# Side-chain edits to a minibinder against the Chloroflexota UPF0235 protein ENS08_13500

The binder covered a surface made of β-strands, their connecting loops and the N-terminal segment of its target, the UPF0235 protein ENS08_13500 from Chloroflexota. The 75-residue binder presented both helices and strands to this surface. All structures and binding outcomes described here were computed, and no affinity experiment supports them.

Target sequence: MAKKEHRFVGGEGGAALAVRITPRARANEIVEVMDNGVVRIRLTASEKGDLNRALIEFLADVLGAPVDRLDIVAGETGREKLVSILDVDAAVVQQRLLNRMSG

Starting binder: MMELLKEKLREFEELVKRGASISILVRKLREIKKVARKLGKNIDEYVEFNVNIKPDPEGEEVQSIEFIVRIPEDQ

Predicted complex (target, then binder):
Amino acid sequence: MAKKEHRFVGGEGGAALAVRITPRARANEIVEVMDNGVVRIRLTASEKGDLNRALIEFLADVLGAPVDRLDIVAGETGREKLVSILDVDAAVVQQRLLNRMSG
Amino acid sequence: MMELLKEKLREFEELVKRGASISILVRKLREIKKVARKLGKNIDEYVEFNVNIKPDPEGEEVQSIEFIVRIPEDQ
């Protein structure tokens, strides 16, 4: 069993985010952005719909990036997902997420 | 093709054990995902992750991401 302690905020040439999804919400929103890069997100899509597509489209919109720069690289079937984001600074990712969080 | 998947999973496990950066780990995961899909498999069958907050034995609370790697074996 392998174990790694890392912040999920990017590296050179990209960022990685751990997200926790609440499906079937009344609106798409970012609920919380933690210092380690974990993001709690509500999506209107259901688990039976295309939750993964909804997540990618939402994050692409938030980050101002094309959807093809984002990929779910782990957790495709669960509510906790690891998202790879190409060609974006980690600081920009964090700032965009915080700006979108209306709470 | 299964042998390629196993090879890449072993590479990922070694990268995790060596403390490779998250950027390197995610790039390897993209590779693994592509190979798994060619086999009709979901990467979740082989890689799981958890985000944890743990007390460090050295007295500090550490947020960490743990990977669980499952490699199909013939044994």

Each candidate was made from, and compared with, the best design so far, called the parent. Edited residues belong to the binder, and the residues they contact belong to the target.

## Ser23Met + Val26Leu

In the binder's second helix, Ser23 hydrogen-bonded to the backbone of target Gly11, and Val26 rested against Val73 and Ser84. Next to the starting design, this candidate was predicted to bind better, and it became the parent. The binder shifted, placing Met23 on Gly14 and Leu26 on Ala16 and Ser84. Longer nonpolar side chains plausibly covered this patch of small residues more fully.

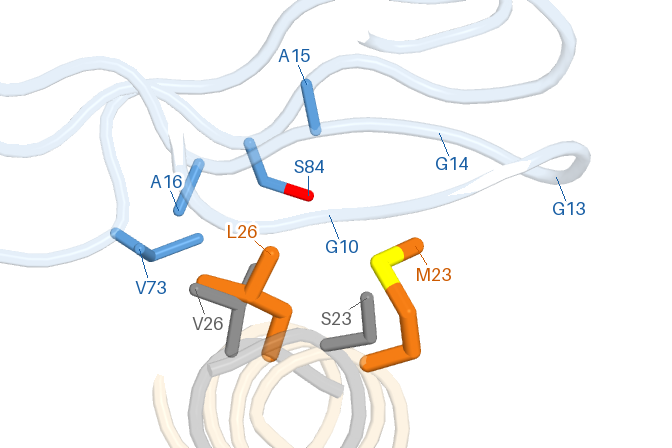
Ser23Met + Val26Leu near target Gly14, Ala16, Val73 and Ser84, with old side chains gray, new ones orange and target residues blue. Here and below, any dashes link polar atoms that lie close in one sampled model; the text counts only contacts that most of the models share.

## Lys33Tyr + Asn42Arg

Lys33, further along that helix, formed salt bridges with target Asp71 and Glu76 and a hydrogen bond to the Ile72 backbone. Asn42, in the following loop, hydrogen-bonded to Glu76. Predicted binding worsened sharply, and the parent was retained. Tyr33 merely lay against Glu76, and Arg42 against Thr77. Removing a positive charge from between acidic residues was the likely cost.

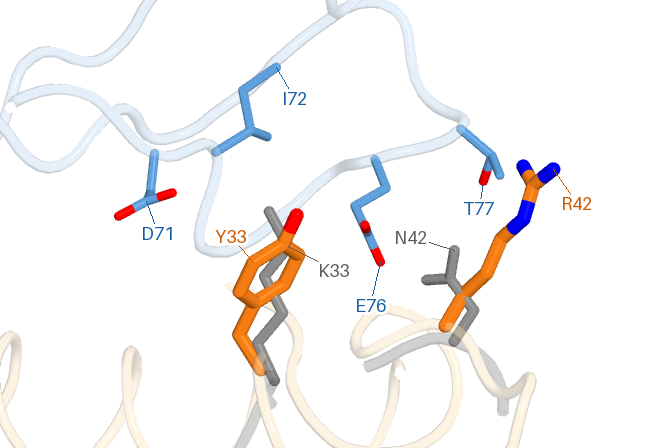
Lys33Tyr + Asn42Arg beside target Asp71, Ile72, Glu76 and Thr77.

## Ser21Asp + Asn42Thr

Ser21, just before the second helix, had no stable contact, while Asn42 hydrogen-bonded to target Glu76. The computed effect was a probable improvement, and both edits passed into the new parent. Asp21 grazed Gly11, Thr42 settled against Thr77, and binder Ile22 and Met23 spread onto Gly10, Gly11 and Ala15. This closer fit may have helped, though neither edit was tested alone.

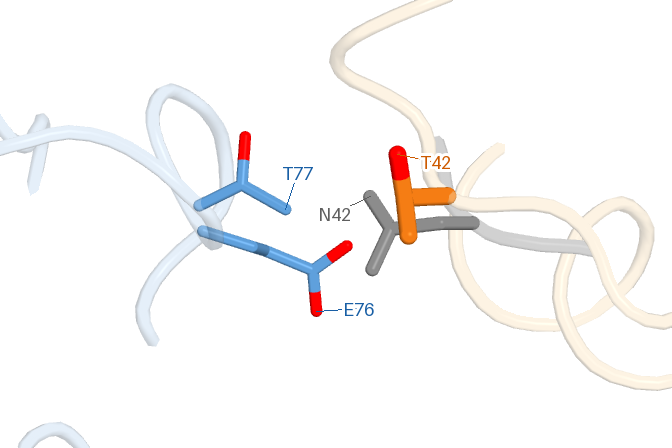
Asn42Thr beside target Glu76 and Thr77.

## Val51Lys + Ile65Leu

On the binder's strands, Val51 touched target Val38, and Ile65 touched Val9 and Leu82. The predicted verdict was reduced binding, so the parent stood. Lys51 lay against Ala18 and Val38, while Leu65 kept only Leu82. A charge among nonpolar residues and the loss of Val9 were both plausible penalties.

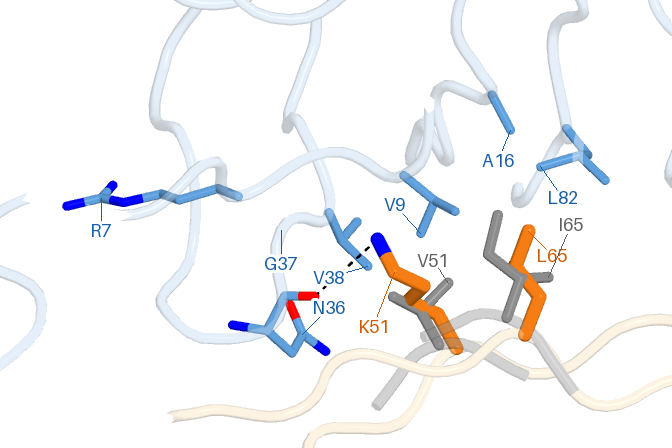
Val51Lys + Ile65Leu near target Val9, Val38 and Leu82.

## Lys8Leu + Glu61Met

Lys8, in the first helix, made no lasting contact. Glu61, on the second strand, hydrogen-bonded to target His6 and paired backbones with Arg7. With these edits the complex was expected to form about as readily, and the parent was kept. Leu8 remained unengaged and Met61 only brushed Glu5 and Arg7, suggesting that the Glu61 contacts were dispensable.

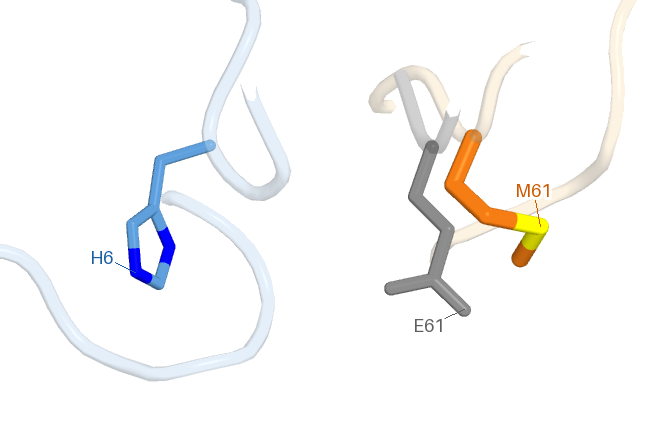
Glu61Met beside target His6.

## Thr42Leu + Ile53Tyr

Thr42 rested on target Thr77, and Ile53, on the first strand, on His6 and Asn36. This candidate was predicted to bind less well than the parent and was discarded. Leu42 made only glancing contact, Tyr53 lay against Asp35 and Asn36, and binder Asp56 lost its salt bridge with target Arg7. The larger ring may have disturbed the neighbouring N-terminal segment of the target.

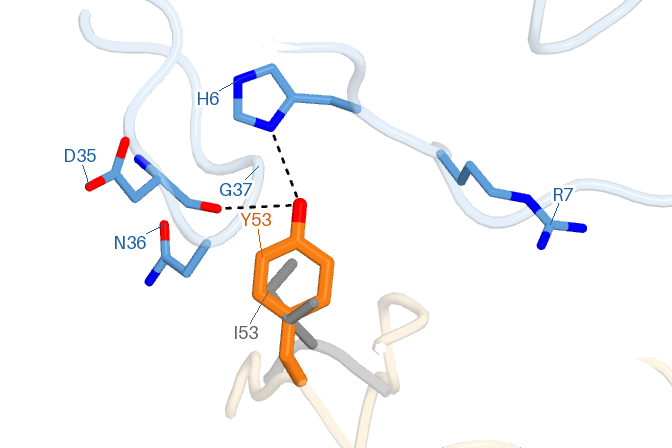
Ile53Tyr near target His6, Arg7, Asp35 and Asn36.

## Glu61Lys + Phe67Pro

Glu61 engaged target His6 and Arg7, while Phe67, on the same strand, lay against Leu82. Modelled binding worsened, and the edits were dropped. Lys61 scarcely reached His6, and Pro67 had no stable contact. Proline lacks a backbone NH and suits strands poorly, making it the likelier cause, although a positive charge near Arg7 could also have contributed.

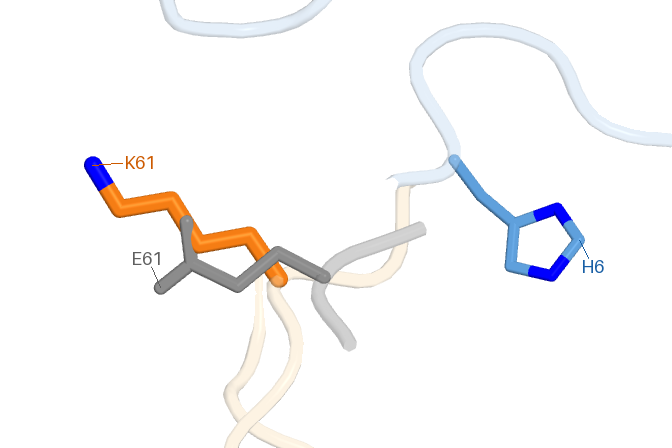
Glu61Lys beside target His6.

## Arg30Gly + Lys33Phe

Arg30 lay across target Asp71 and Val73, a helical turn from the salt bridges of Lys33 with Asp71 and Glu76. The prediction was a severe impairment, and the parent remained. Gly30 hardly touched Val73, and Phe33 retained only packing against Glu76. As with Tyr33, the acidic pair lost its shared partner, and glycine may also have weakened the helix.

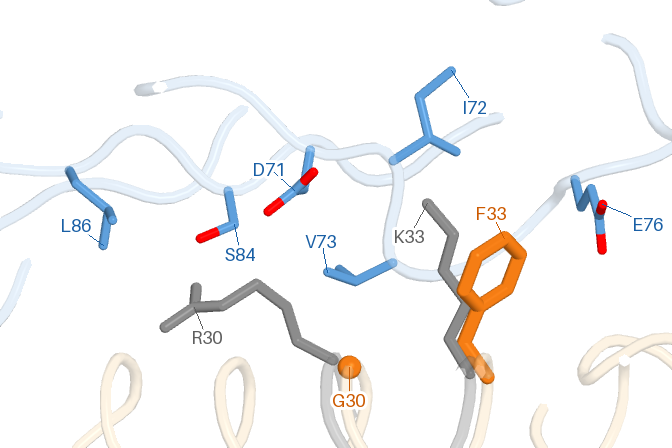
Arg30Gly + Lys33Phe near target Asp71, Ile72, Val73 and Glu76.

## Gln63Met + Phe67Tyr

Gln63, on the second strand, hydrogen-bonded to the backbones of target Arg7 and Gly37 and touched Phe8 and Val9. Phe67 contacted Leu82. The computed verdict was weaker binding, and neither edit was kept. Met63 moved to Asn36 and Val38, while Tyr67 exchanged Leu82 for a hydrogen bond to His6. The strand had apparently lost both polar and nonpolar anchors.

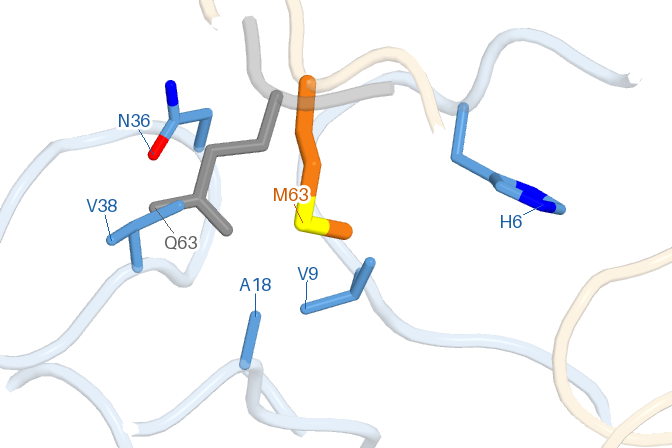
Gln63Met near target Val9, Asn36 and Val38, with the old binder superposed on the new pose.

## Leu29Tyr + Glu60Tyr

Leu29, in the second helix, sat against target Val73, while Glu60, on the second strand, just reached Arg7. The complex was predicted to form far less readily, and the candidate was rejected. It could not be placed on the target with confidence, so no contacts explained the result. Crowding of Val73 by Tyr29 was one conjecture.

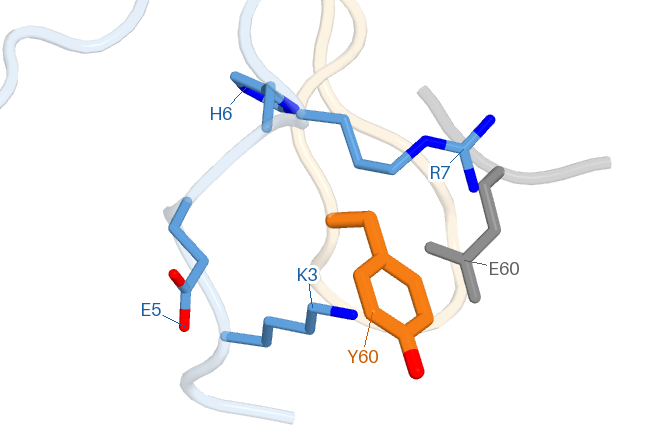
Glu60Tyr near target Glu5, His6 and Arg7, with the candidate superposed on the parent's pose.

## Pro57Lys + Asp74Asn

Pro57 and Asp74 lay in binder loops without persistent target contacts. The candidate was predicted to bind about as well as the parent, which stayed in place. Neither new residue engaged the target, consistent with both positions lying outside the interface.

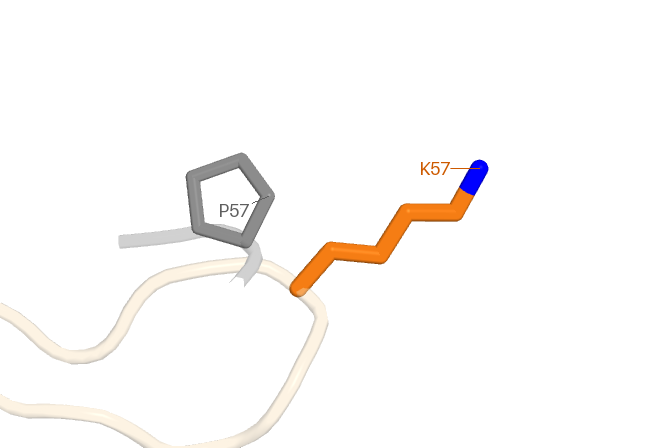
Pro57Lys, with the old binder superposed on the new pose and no target residue near enough to draw.

## Leu26Tyr + Val51Asn

Leu26 contacted target Ala16, Leu82 and Ser84, and Val51 contacted Val38. Predicted binding declined, leaving the parent unchanged. Tyr26 additionally reached Leu17, Val73 and Val83 and hydrogen-bonded to the Leu17 backbone, but the binder shifted and Asn51 lost Val38. The broader contact of the ring apparently did not offset the displacement or the polar residue at position 51.

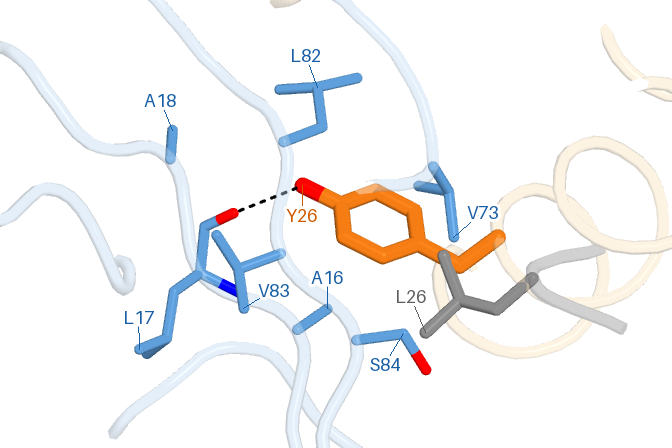
Leu26Tyr among target Ala16, Leu17, Val73, Leu82, Val83 and Ser84.

## Glu60Lys + Glu61Asp

Glu60 skimmed target Arg7, and Glu61 bonded to His6 and the Arg7 backbone. The computed effect was probably neutral, so the parent was retained. Lys60 formed a salt bridge with Glu5, and Asp61 kept the backbone pairing but lost His6. Either these changes cancelled or, as Met61 had suggested, this edge was tolerant.

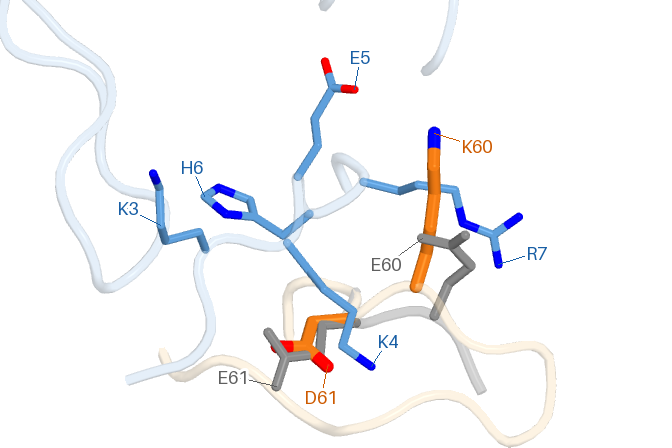
Glu60Lys + Glu61Asp beside target Glu5, His6 and Arg7.

## Phe49Tyr + Pro55Leu

On the first strand, Phe49 lay against target Ala74, Glu80, Lys81 and Leu82, whereas Pro55 had no regular partner. The predicted verdict was essentially unchanged binding, and the edits were not adopted. Leu55 stayed unengaged. Tyr49 kept most of the packing and hydrogen-bonded to the backbone from Glu80 to Leu82, perhaps only repaying the cost of stripping water from its hydroxyl.

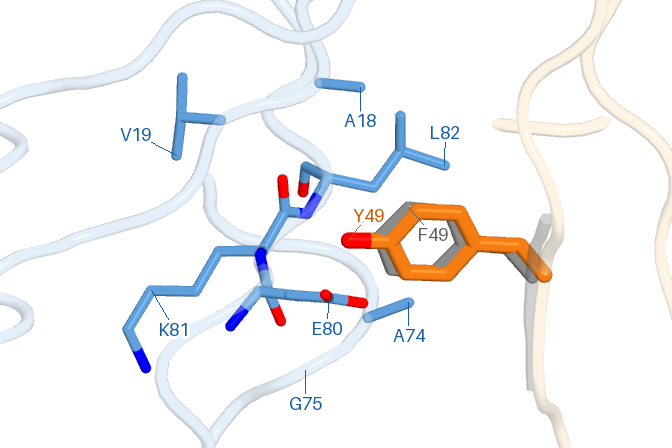
Phe49Tyr near target Ala74, Glu80, Lys81 and Leu82.

## Met23Ile + Asp44Arg

Met23 covered target Gly11, Gly14 and Ala15. Asp44, in the loop after the second helix, hydrogen-bonded to the backbone from Gly75 to Thr77 and to the Thr77 side chain. The complex was expected to form much less readily, and the parent stood. Ile23 touched only Gly13 and Gly14, and Arg44 kept just the Thr77 side-chain bond. Aspartate can accept hydrogen bonds from backbone NH groups, which probably mattered more than its repulsion from Glu76.

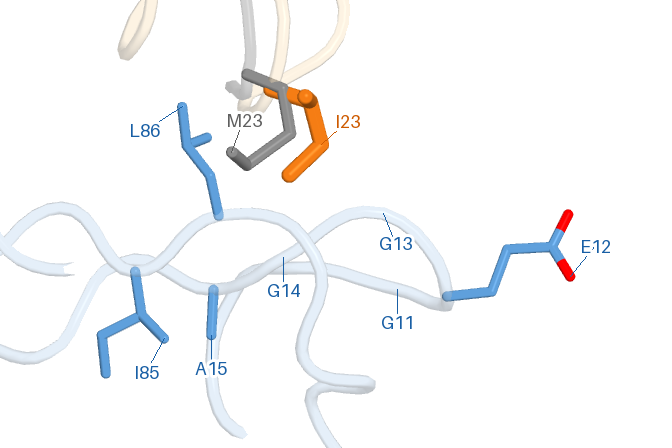
Met23Ile near target Gly11, Gly13, Gly14 and Ala15.

## Arg37Asn + Asp44Arg

Arg37, in the second helix, formed a salt bridge with target Glu76, on the loop held by Asp44. This candidate was predicted to bind far worse than the parent and was set aside. Asn37 only grazed Glu76, and Arg44 only grazed Thr77 and Gly78. The binder had largely released this loop, which again implicated Asp44Arg without isolating it.

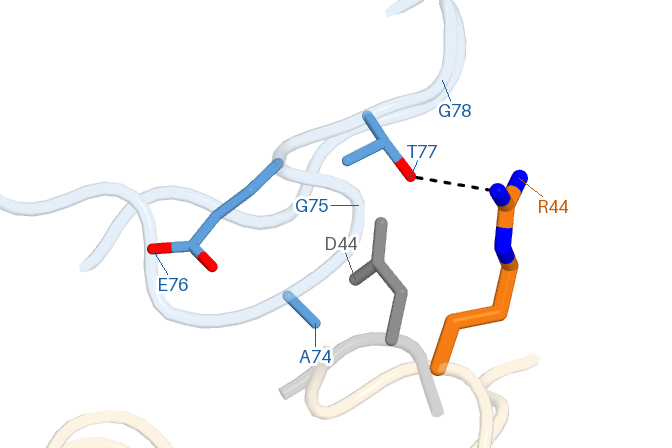
Asp44Arg beside the target segment from Ala74 to Gly78.

## Met23Lys + Arg30Tyr

Met23 lay over target Gly11, Gly14 and Ala15, and Arg30 over Asp71 and Val73. Modelled binding fell steeply, and both edits were discarded. Lys23 contacted only Gly13, and Tyr30 only Asp71. Lysine probably covered the glycine-rich patch poorly, while tyrosine gave up Val73 and removed a positive charge beside Asp71.

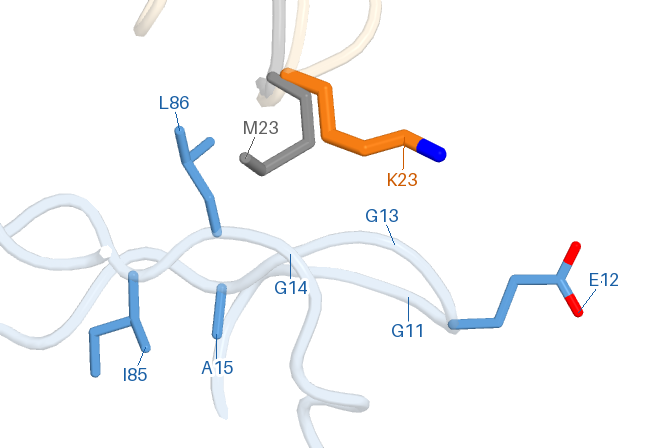
Met23Lys near target Gly11, Gly13, Gly14 and Ala15.

## Leu26His + Gln63Glu

Leu26 touched target Ala16, Leu82 and Ser84, while Gln63 engaged Arg7 to Val9 and Gly37. The computed effect was a probable impairment, and the parent was kept. The binder shifted: His26 gained a hydrogen bond to Ser84 but lost Leu82, and Glu63 touched only Val38. The new bond seemingly could not replace the lost packing and backbone bonds.

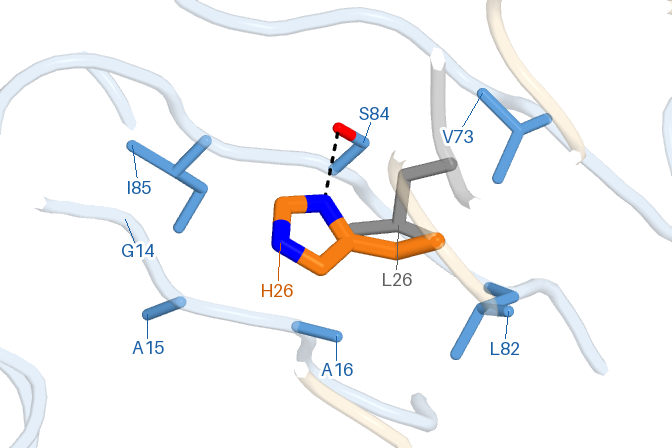
Leu26His near target Ala16, Leu82 and Ser84.

## What the target wants from a binder

The best design carried Ser21Asp + Ser23Met + Val26Leu + Asn42Thr. It was predicted to bind far better than the starting binder, with a confidently modelled interface.

Final binder: MMELLKEKLREFEELVKRGADIMILLRKLREIKKVARKLGKTIDEYVEFNVNIKPDPEGEEVQSIEFIVRIPEDQ

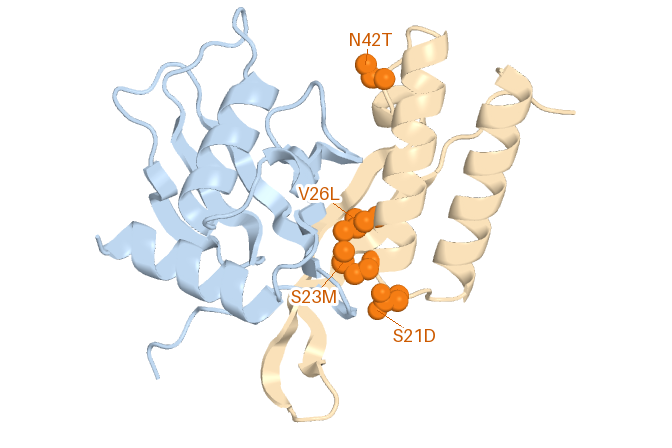
The final complex, with the target pale blue, the binder pale orange and side chains that differ from the start as orange spheres.

Because edits came in pairs, preferences at single positions remained inferences. The predictions favored nonpolar side chains of moderate size along the binder's second helix: Met23 over the glycine-rich patch, Leu26 against target Ala16 and Leu82, and Leu29 against Val73. Around target Asp71 and Glu76 they favored positive charge from binder Arg30, Lys33 and Arg37. In the binder's loop, they favored compact Thr42 against target Thr77, and Asp44 bonded to the backbone from Gly75 to Thr77.

On the binder's strands, the predictions favored an aromatic ring at position 49, nonpolar Val51, Ile53, Ile65 and Phe67, and Gln63 for its hydrogen bonding. Binder positions 8, 55, 57 and 74 appeared permissive, as did 60 and 61 for some replacements. The changes to avoid were rings at positions 26, 29, 30 and 33, arginine at 44, polar residues at 51 and proline at 67. Additional hydrogen bonds or contacts did not by themselves improve predicted binding.